# Antibody substitutions at the interface with Maeo_1037

Our target was the UPF0179 protein Maeo_1037 from Methanococcus aeolicus.

Target sequence: MDKRITLIGSKIAKTGNEFIYCGVLEECSECRFKKICHDGLIVGKRYRIVSVRSAKHPCIAYGDGVKVIEVEPSNNFTILIESKKALEGLTLSHSDIQCNNILCKYYNLCHSEGMPEKYKIMELHEKIKCPKGNSLIKATVSTIN

Starting antibody Fv, numbered sequentially along each chain: VH: QVQLQESGPGLVKPSQTLSLTCTVSGYSISSGYWWHWIRQHPGKGLEWIGSIFYEGNTWYNPSLKSLVTISADTSKNQFSLKLSSVTAADTAVYYCARDWEGEHPGYMDVWGQGTTVTVSS VL: DIQMTQSPSSVSASVGDRVTITCKASQGIRTWVAWYQQKPGKAPEPLIYEASTLQSGVPSRFSGSGSGTDFTLTISSLQPEDFATYYCQQARAFPPTFGQGTKLEIK

Structure prediction before any mutation:
Amino acid sequence: MDKRITLIGSKIAKTGNEFIYCGVLEECSECRFKKICHDGLIVGKRYRIVSVRSAKHPCIAYGDGVKVIEVEPSNNFTILIESKKALEGLTLSHSDIQCNNILCKYYNLCHSEGMPEKYKIMELHEKIKCPKGNSLIKATVSTIN
Amino acid sequence: QVQLQESGPGLVKPSQTLSLTCTVSGYSISSGYWWHWIRQHPGKGLEWIGSIFYEGNTWYNPSLKSLVTISADTSKNQFSLKLSSVTAADTAVYYCARDWEGEHPGYMDVWGQGTTVTVSS
Amino acid sequence: DIQMTQSPSSVSASVGDRVTITCKASQGIRTWVAWYQQKPGKAPEPLIYEASTLQSGVPSRFSGSGSGTDFTLTISSLQPEDFATYYCQQARAFPPTFGQGTKLEIK
């Protein structure tokens, strides 16, 4: 229903990839694609790529050019949460995992960018082996307002 | 040796508010995670009413959501249930319970003895 | 809500019998099921968590199995103290829900 056509850098234009729309860049102010690229997208909102057209177009902001994509809003994230808080259907307040190991292979799941203050647990996945011994479970969560 | 004990009036008139308190001994409420209220109707099964997380967040059975309030008083090591606008259908044995200390939430490992509440006009 | 349906509703058995109680979830719950025993006039007591993990102090004649939607509680050799009502309970999804119970009567 909220599907949109836009353009994104060729290297990241893959079905299933997600991005956060950051707004119109100054370099885009004179671009002939400005309207198609930016209309209907909300600054700070996350989108998922659902289809990609193969043709490349030149873009000053993306050195390898851009491709036309169809996107839809993505309110769903995959994160790690404390297992003892985790029942499907619960709404929890976001809190970061207290861990400073930036080399951990799970770091981005523990410290997801753009998480809202509250989220709903949509699906629980596997528990993971945290190097620090935390009891964590991988979950798909949905943003709520 | 953790012990939970329910207390409160055993008889409540229709339309009044049922109030129960669970007193926890041998264990600090703030050391646990979830603290549950469950009830059992005469000759019927168990129904989860709701829970309070040790940090104060609450979750209620959707069938009871507008009628239930659960609160905790960590200084007294107690958590409480209020059920408003009761009817005869709320006659049951009421239990408090601690969530299992394993790695998965939503199970009950220590139960109170239960307290019978009768709603009668 | 996830419904938990137990079978049978009641069973009569003799001391020494093998008794099996089943529990079916209305949707997949992996192994996130518990079993409780309730004696008359008493609170429920845990027997098994996580489908098959026997709790401390529970006799080894009790065992649990299953995953997905179908779960069983087995008593391998029934003892007189096993006269009780047994409940399954899912902990996959909010709200936690219980089966309707299975009453075990000793002949």

Every structure and binding effect described here was predicted by computation rather than measured.

## The heavy chain around target K127 and K85

Our first mutant carried heavy-chain E103->W, in CDR-H3, where the glutamate had formed a salt bridge with target K127. It was predicted to bind about as strongly as the starting design, which remained the incumbent, our best so far. The tryptophan lay against target S83, K127 and I137, with a backbone hydrogen bond to S83. That packing may have made up for the lost charge pair.

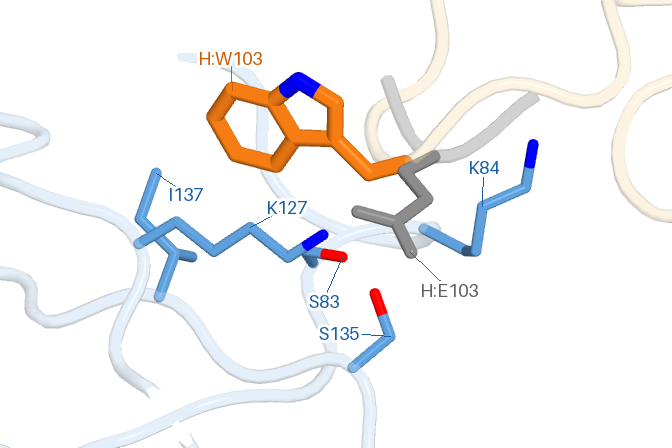
Heavy-chain E103->W, with the old side chain gray, the new one orange, and target S83, K84, K127, S135 and I137 blue. Dashes in these pictures mark polar contacts in a single prediction; the text goes by what most predictions agree on, which may be fewer bonds.

Next, heavy-chain E103->T replaced the same partner of K127, together with light-chain A91->V in CDR-L3, where the alanine had grazed target L87. Think of this pair as a predicted downgrade to binding. The mutant could not be placed reliably on the target, so we had no contacts to explain the result and could blame neither substitution alone.

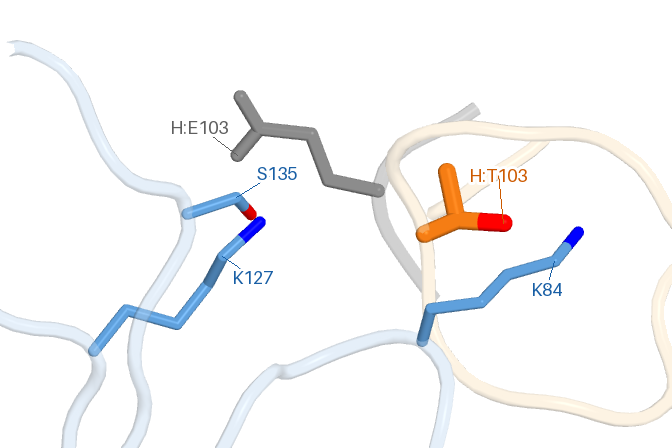
Heavy-chain E103->T beside target K84, K127 and S135.

In CDR-H1, heavy-chain W34->F shrank a ring that had rested on target L87 and L90. Given this substitution, the mutant was expected to roughly equal the incumbent. Phenylalanine kept L90 and exchanged L87 for K85, suggesting that a smaller aromatic could cover this patch adequately.

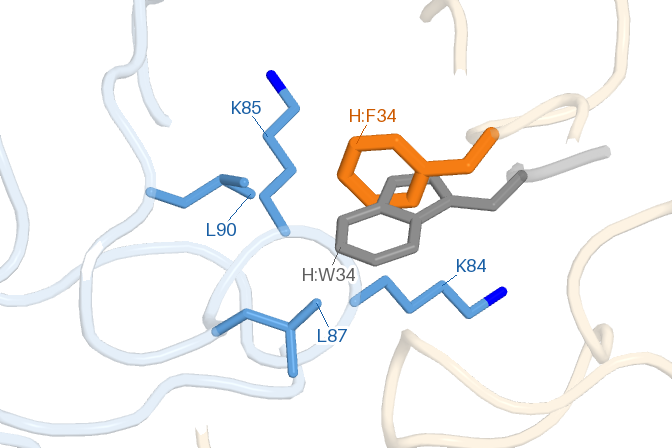
Heavy-chain W34->F with target K84, K85, L87 and L90.

Then came heavy-chain W34->Y with heavy-chain E103->D, changing both the ring on those leucines and the acid facing K127. For this mutant, modelled association was favored over the incumbent, and both substitutions were carried forward.

The tyrosine packed against target K85 and hydrogen-bonded to its backbone. The aspartate kept the salt bridge, adding a backbone hydrogen bond to K127 and a hydrogen bond to target S135. A ring bearing a hydroxyl and a shorter acid may each have suited these polar partners, but we could not divide the credit.

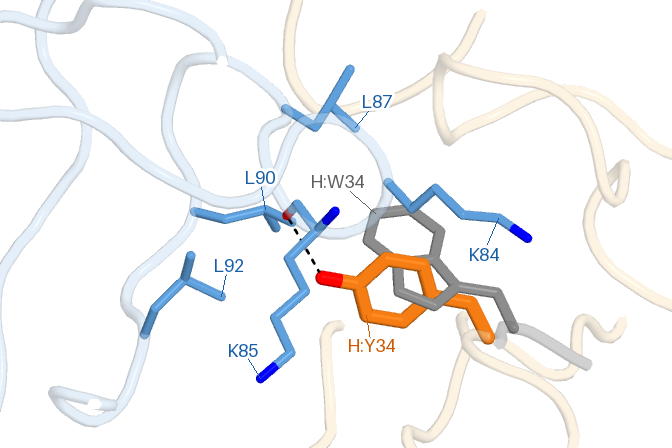
Heavy-chain W34->Y among target K84, K85, L87, L90 and L92.

## CDR-H2 and the strand at target S93

Now consider heavy-chain N57->E, at an asparagine that had only brushed target S93. This mutant was computed to bind about as strongly as the incumbent, which stayed. Glutamate hydrogen-bonded to both the side chain and the backbone of S93, but light-chain R30 lost contacts with target L124 and H125. Those losses, or the cost of ordering a flexible side chain, may have cancelled the gain.

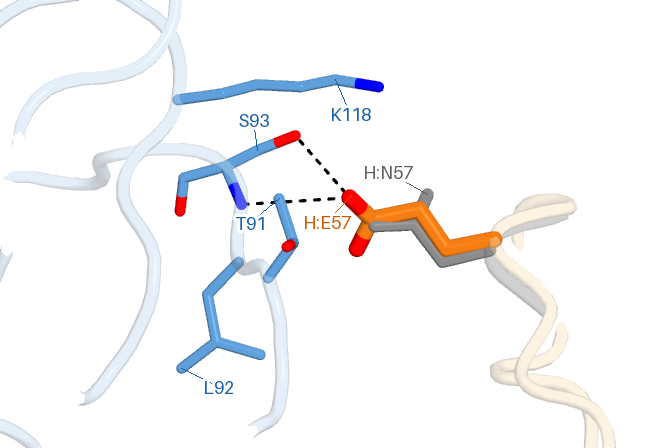
Heavy-chain N57->E near target T91, L92, S93 and K118.

Heavy-chain N57->S put a smaller polar group in place of that same asparagine. Think of it as neutral for predicted binding. Serine found no lasting contact with the target, which suggested that the asparagine had contributed little.

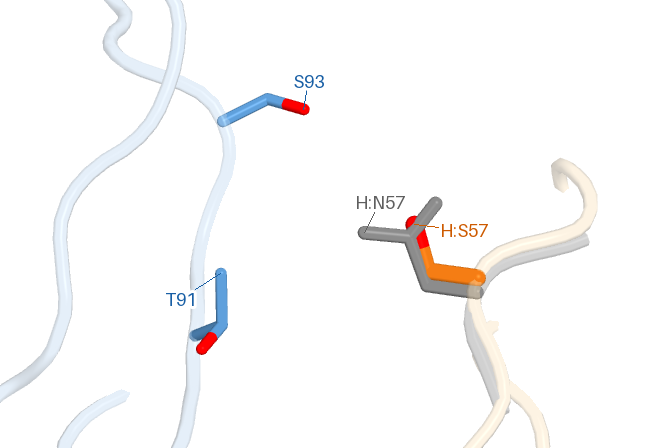
Heavy-chain N57->S with target T91 and S93.

Heavy-chain N57->D kept the shape of the asparagine beside S93 and added a charge. This mutant was expected to surpass the incumbent, and it took over. Aspartate hydrogen-bonded to the side chain and backbone of S93. Notice that glutamate had done so too, so those bonds alone did not explain the difference. Perhaps the shorter acid gave up less freedom in making them.

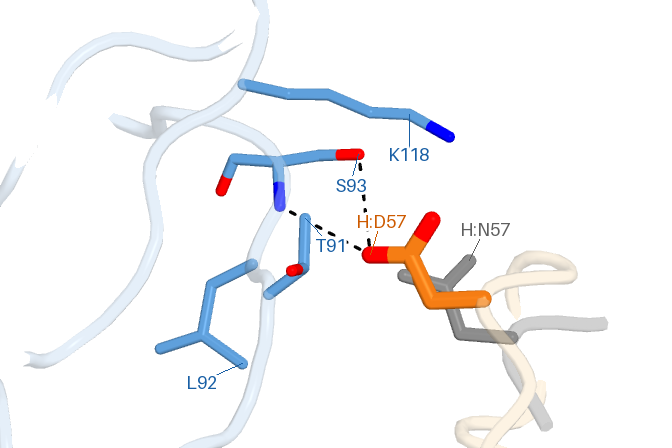
Heavy-chain N57->D alongside target T91, L92, S93 and K118.

## CDR-H3 and the target's S83 to L90 stretch

Back in CDR-H3, heavy-chain H104->F replaced a histidine in faint contact with target S83 and A86. Predicted association was strongly disfavored relative to the incumbent. The phenylalanine settled against target S83, K127 and I137, while heavy-chain D103 exchanged its hydrogen bonds to K127 and S135 for backbone bonds to S83 and K84. Heavy-chain Y33 also lost its hydrogen bond to target E82. The ring probably made its contacts by displacing its acidic neighbor.

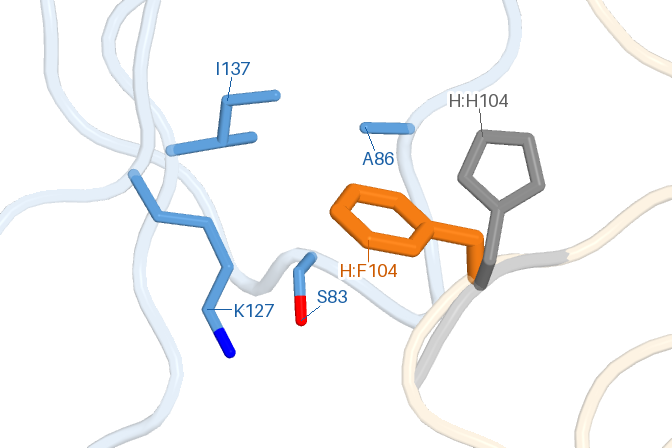
Heavy-chain H104->F with target S83, A86, K127 and I137.

Farther along the loop, heavy-chain G106->Y added a side chain where glycine had made no consistent contact. The mutant was predicted to bind more strongly and became the incumbent. Tyrosine lay across target L87 and L90. Burying those leucines plausibly outweighed the losses nearby, where heavy-chain D57 let go of the S93 backbone and heavy-chain W59 came off target L92.

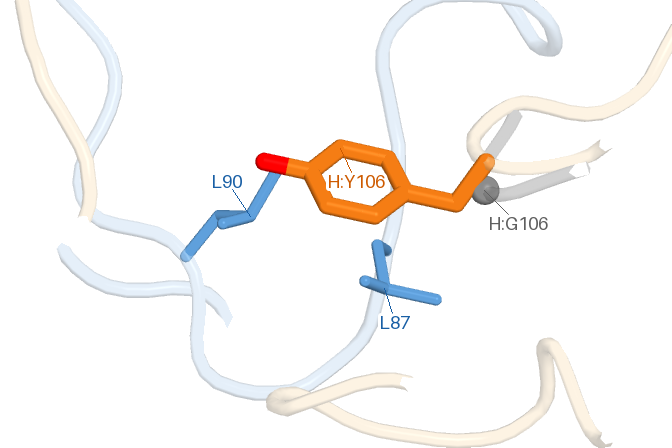
Heavy-chain G106->Y beside target L87 and L90.

## The light-chain loops and their CDR-H3 neighbors

In CDR-L1, light-chain W32->Y changed a ring that had leaned on target L124. Think of this one as making little difference to modelled binding, so the incumbent stood. Tyrosine only skimmed target I137, and light-chain R30 lost its bond to the target's H125 backbone. New packing elsewhere, including light-chain F94 against target L87, may have compensated.

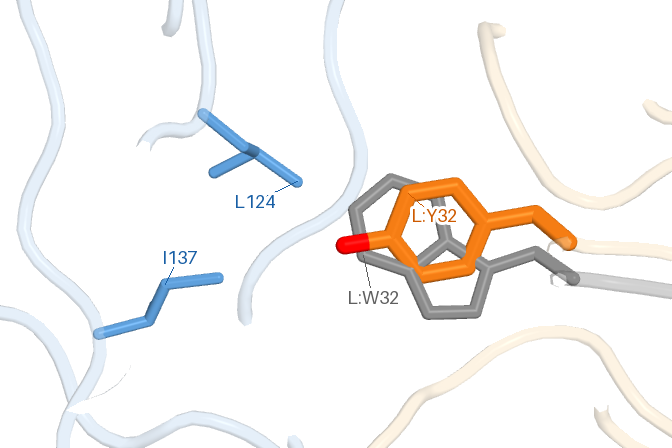
Light-chain W32->Y with target L124 and I137.

The next mutant combined heavy-chain P105->D with light-chain A93->L. The proline had nestled against target K84, K85, A86 and L87, while the CDR-L3 alanine had just reached L87 and E88. Given both substitutions, binding was expected to fall far short of the incumbent's. No dependable bound arrangement emerged. Trading a rigid, well-packed ring for a charge could have unsettled CDR-H3, though the bulkier leucine might also have interfered.

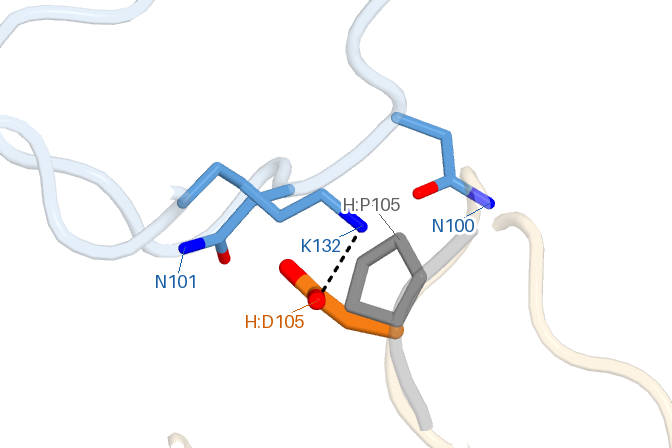
Heavy-chain P105->D, with the earlier binder overlaid on the mutant's pose, and target N100, N101 and K132.

Heavy-chain H104->N came with light-chain R92->Y. The histidine had lightly touched target S83, K84 and A86, and the CDR-L3 arginine had formed a salt bridge with target E88. For this mutant, computed association was much less favorable than for the incumbent.

Asparagine hydrogen-bonded to target K127, but tyrosine made only glancing contact with L87 and E88, and heavy-chain P105 slipped off K85 and L87. Losing the salt bridge was a plausible cause. Remember, though, that changing H104 alone had also been costly, so either substitution could have mattered.

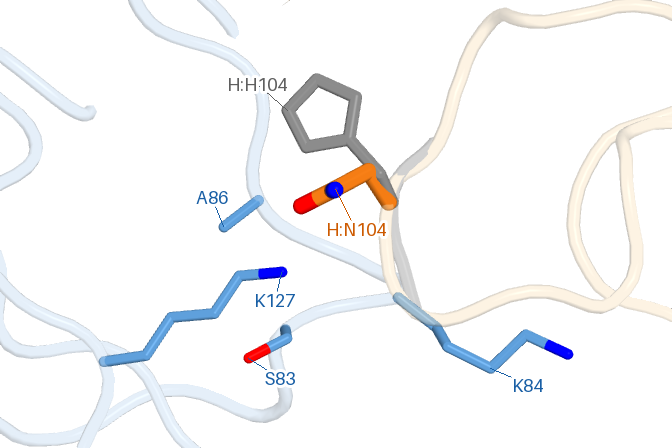
Heavy-chain H104->N near target S83, K84, A86 and K127.

## The heavy-chain rings at target K85

Heavy-chain Y34->H replaced the tyrosine that, by now, packed against target K85 and L90 while bonding to the K85 backbone. The mutant was predicted to bind far less strongly than the incumbent. Histidine bonded to the target's K84 backbone instead and lost the packing. Heavy-chain E55 gained a salt bridge with K85 but approached the like-charged target E82. Tryptophan, phenylalanine and tyrosine had all packed here, so histidine was probably too small and polar.

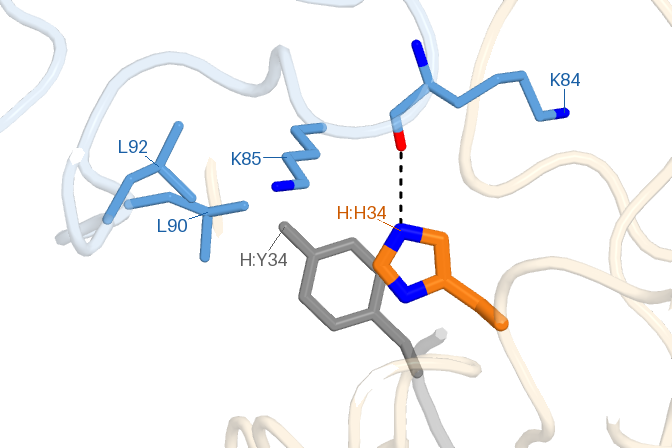
Heavy-chain Y34->H among target K84, K85, L90 and L92.

Heavy-chain P105->S changed only the proline lying along target K84 through L87. Think of it as a large downgrade to predicted binding. The mutant's position on the target was too uncertain for us to read its contacts. Serine presumably supplied neither the nonpolar surface nor the backbone restraint of proline, an explanation that also fitted the aspartate mutant.

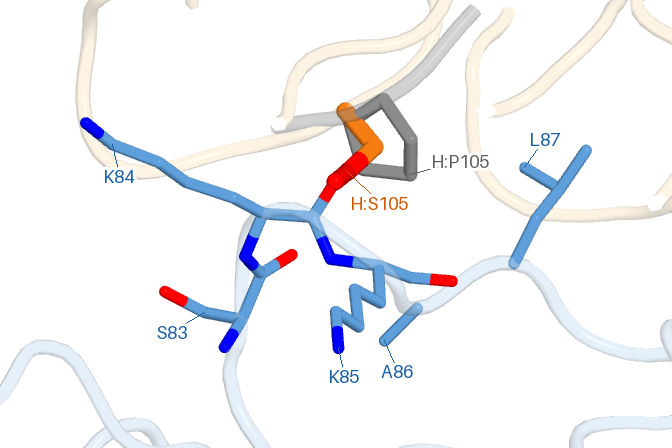
Heavy-chain P105->S with target S83, K84, K85, A86 and L87.

## The interface as a whole

The overall best design carried heavy-chain W34->Y, N57->D, E103->D and G106->Y, with the light chain unchanged. Its predicted binding ranked far above that of the start, and its interface was modelled with moderate confidence.

Its sequence: VH: QVQLQESGPGLVKPSQTLSLTCTVSGYSISSGYYWHWIRQHPGKGLEWIGSIFYEGDTWYNPSLKSLVTISADTSKNQFSLKLSSVTAADTAVYYCARDWEGDHPYYMDVWGQGTTVTVSS VL: DIQMTQSPSSVSASVGDRVTITCKASQGIRTWVAWYQQKPGKAPEPLIYEASTLQSGVPSRFSGSGSGTDFTLTISSLQPEDFATYYCQQARAFPPTFGQGTKLEIK

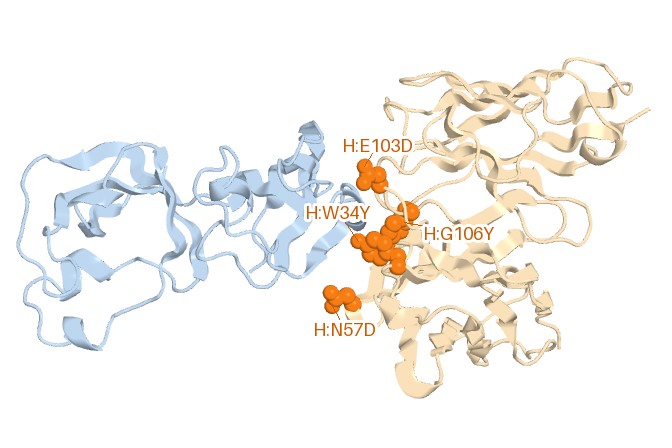
The whole final complex, with the target pale blue, the binder pale orange, and side chains that differ from the start as orange spheres.

So what did this target want? Over its K84 to L90 stretch, the predictions favored rings: tyrosines at heavy-chain 34 and 106 and proline at heavy-chain 105. Heavy-chain Y33 and W59 and light-chain F94 also packed there, though they were never varied.

Around that patch, the predictions favored short acids, with heavy-chain D57 facing target S93 and heavy-chain D103 facing target K127 and S135, although D103 was introduced only alongside Y34. The best design also kept light-chain R92 paired with target E88, and the unvaried light-chain R30 on the backbone of target L124 and H125. Light-chain 32 accepted either tryptophan or tyrosine.

As for what to avoid, the predictions went against histidine at heavy-chain 34, phenylalanine at heavy-chain 104, small polar replacements for heavy-chain P105 and, less certainly, removing the charge at light-chain 92. An added contact was not enough by itself, and had to be weighed against what the neighboring residues gave up.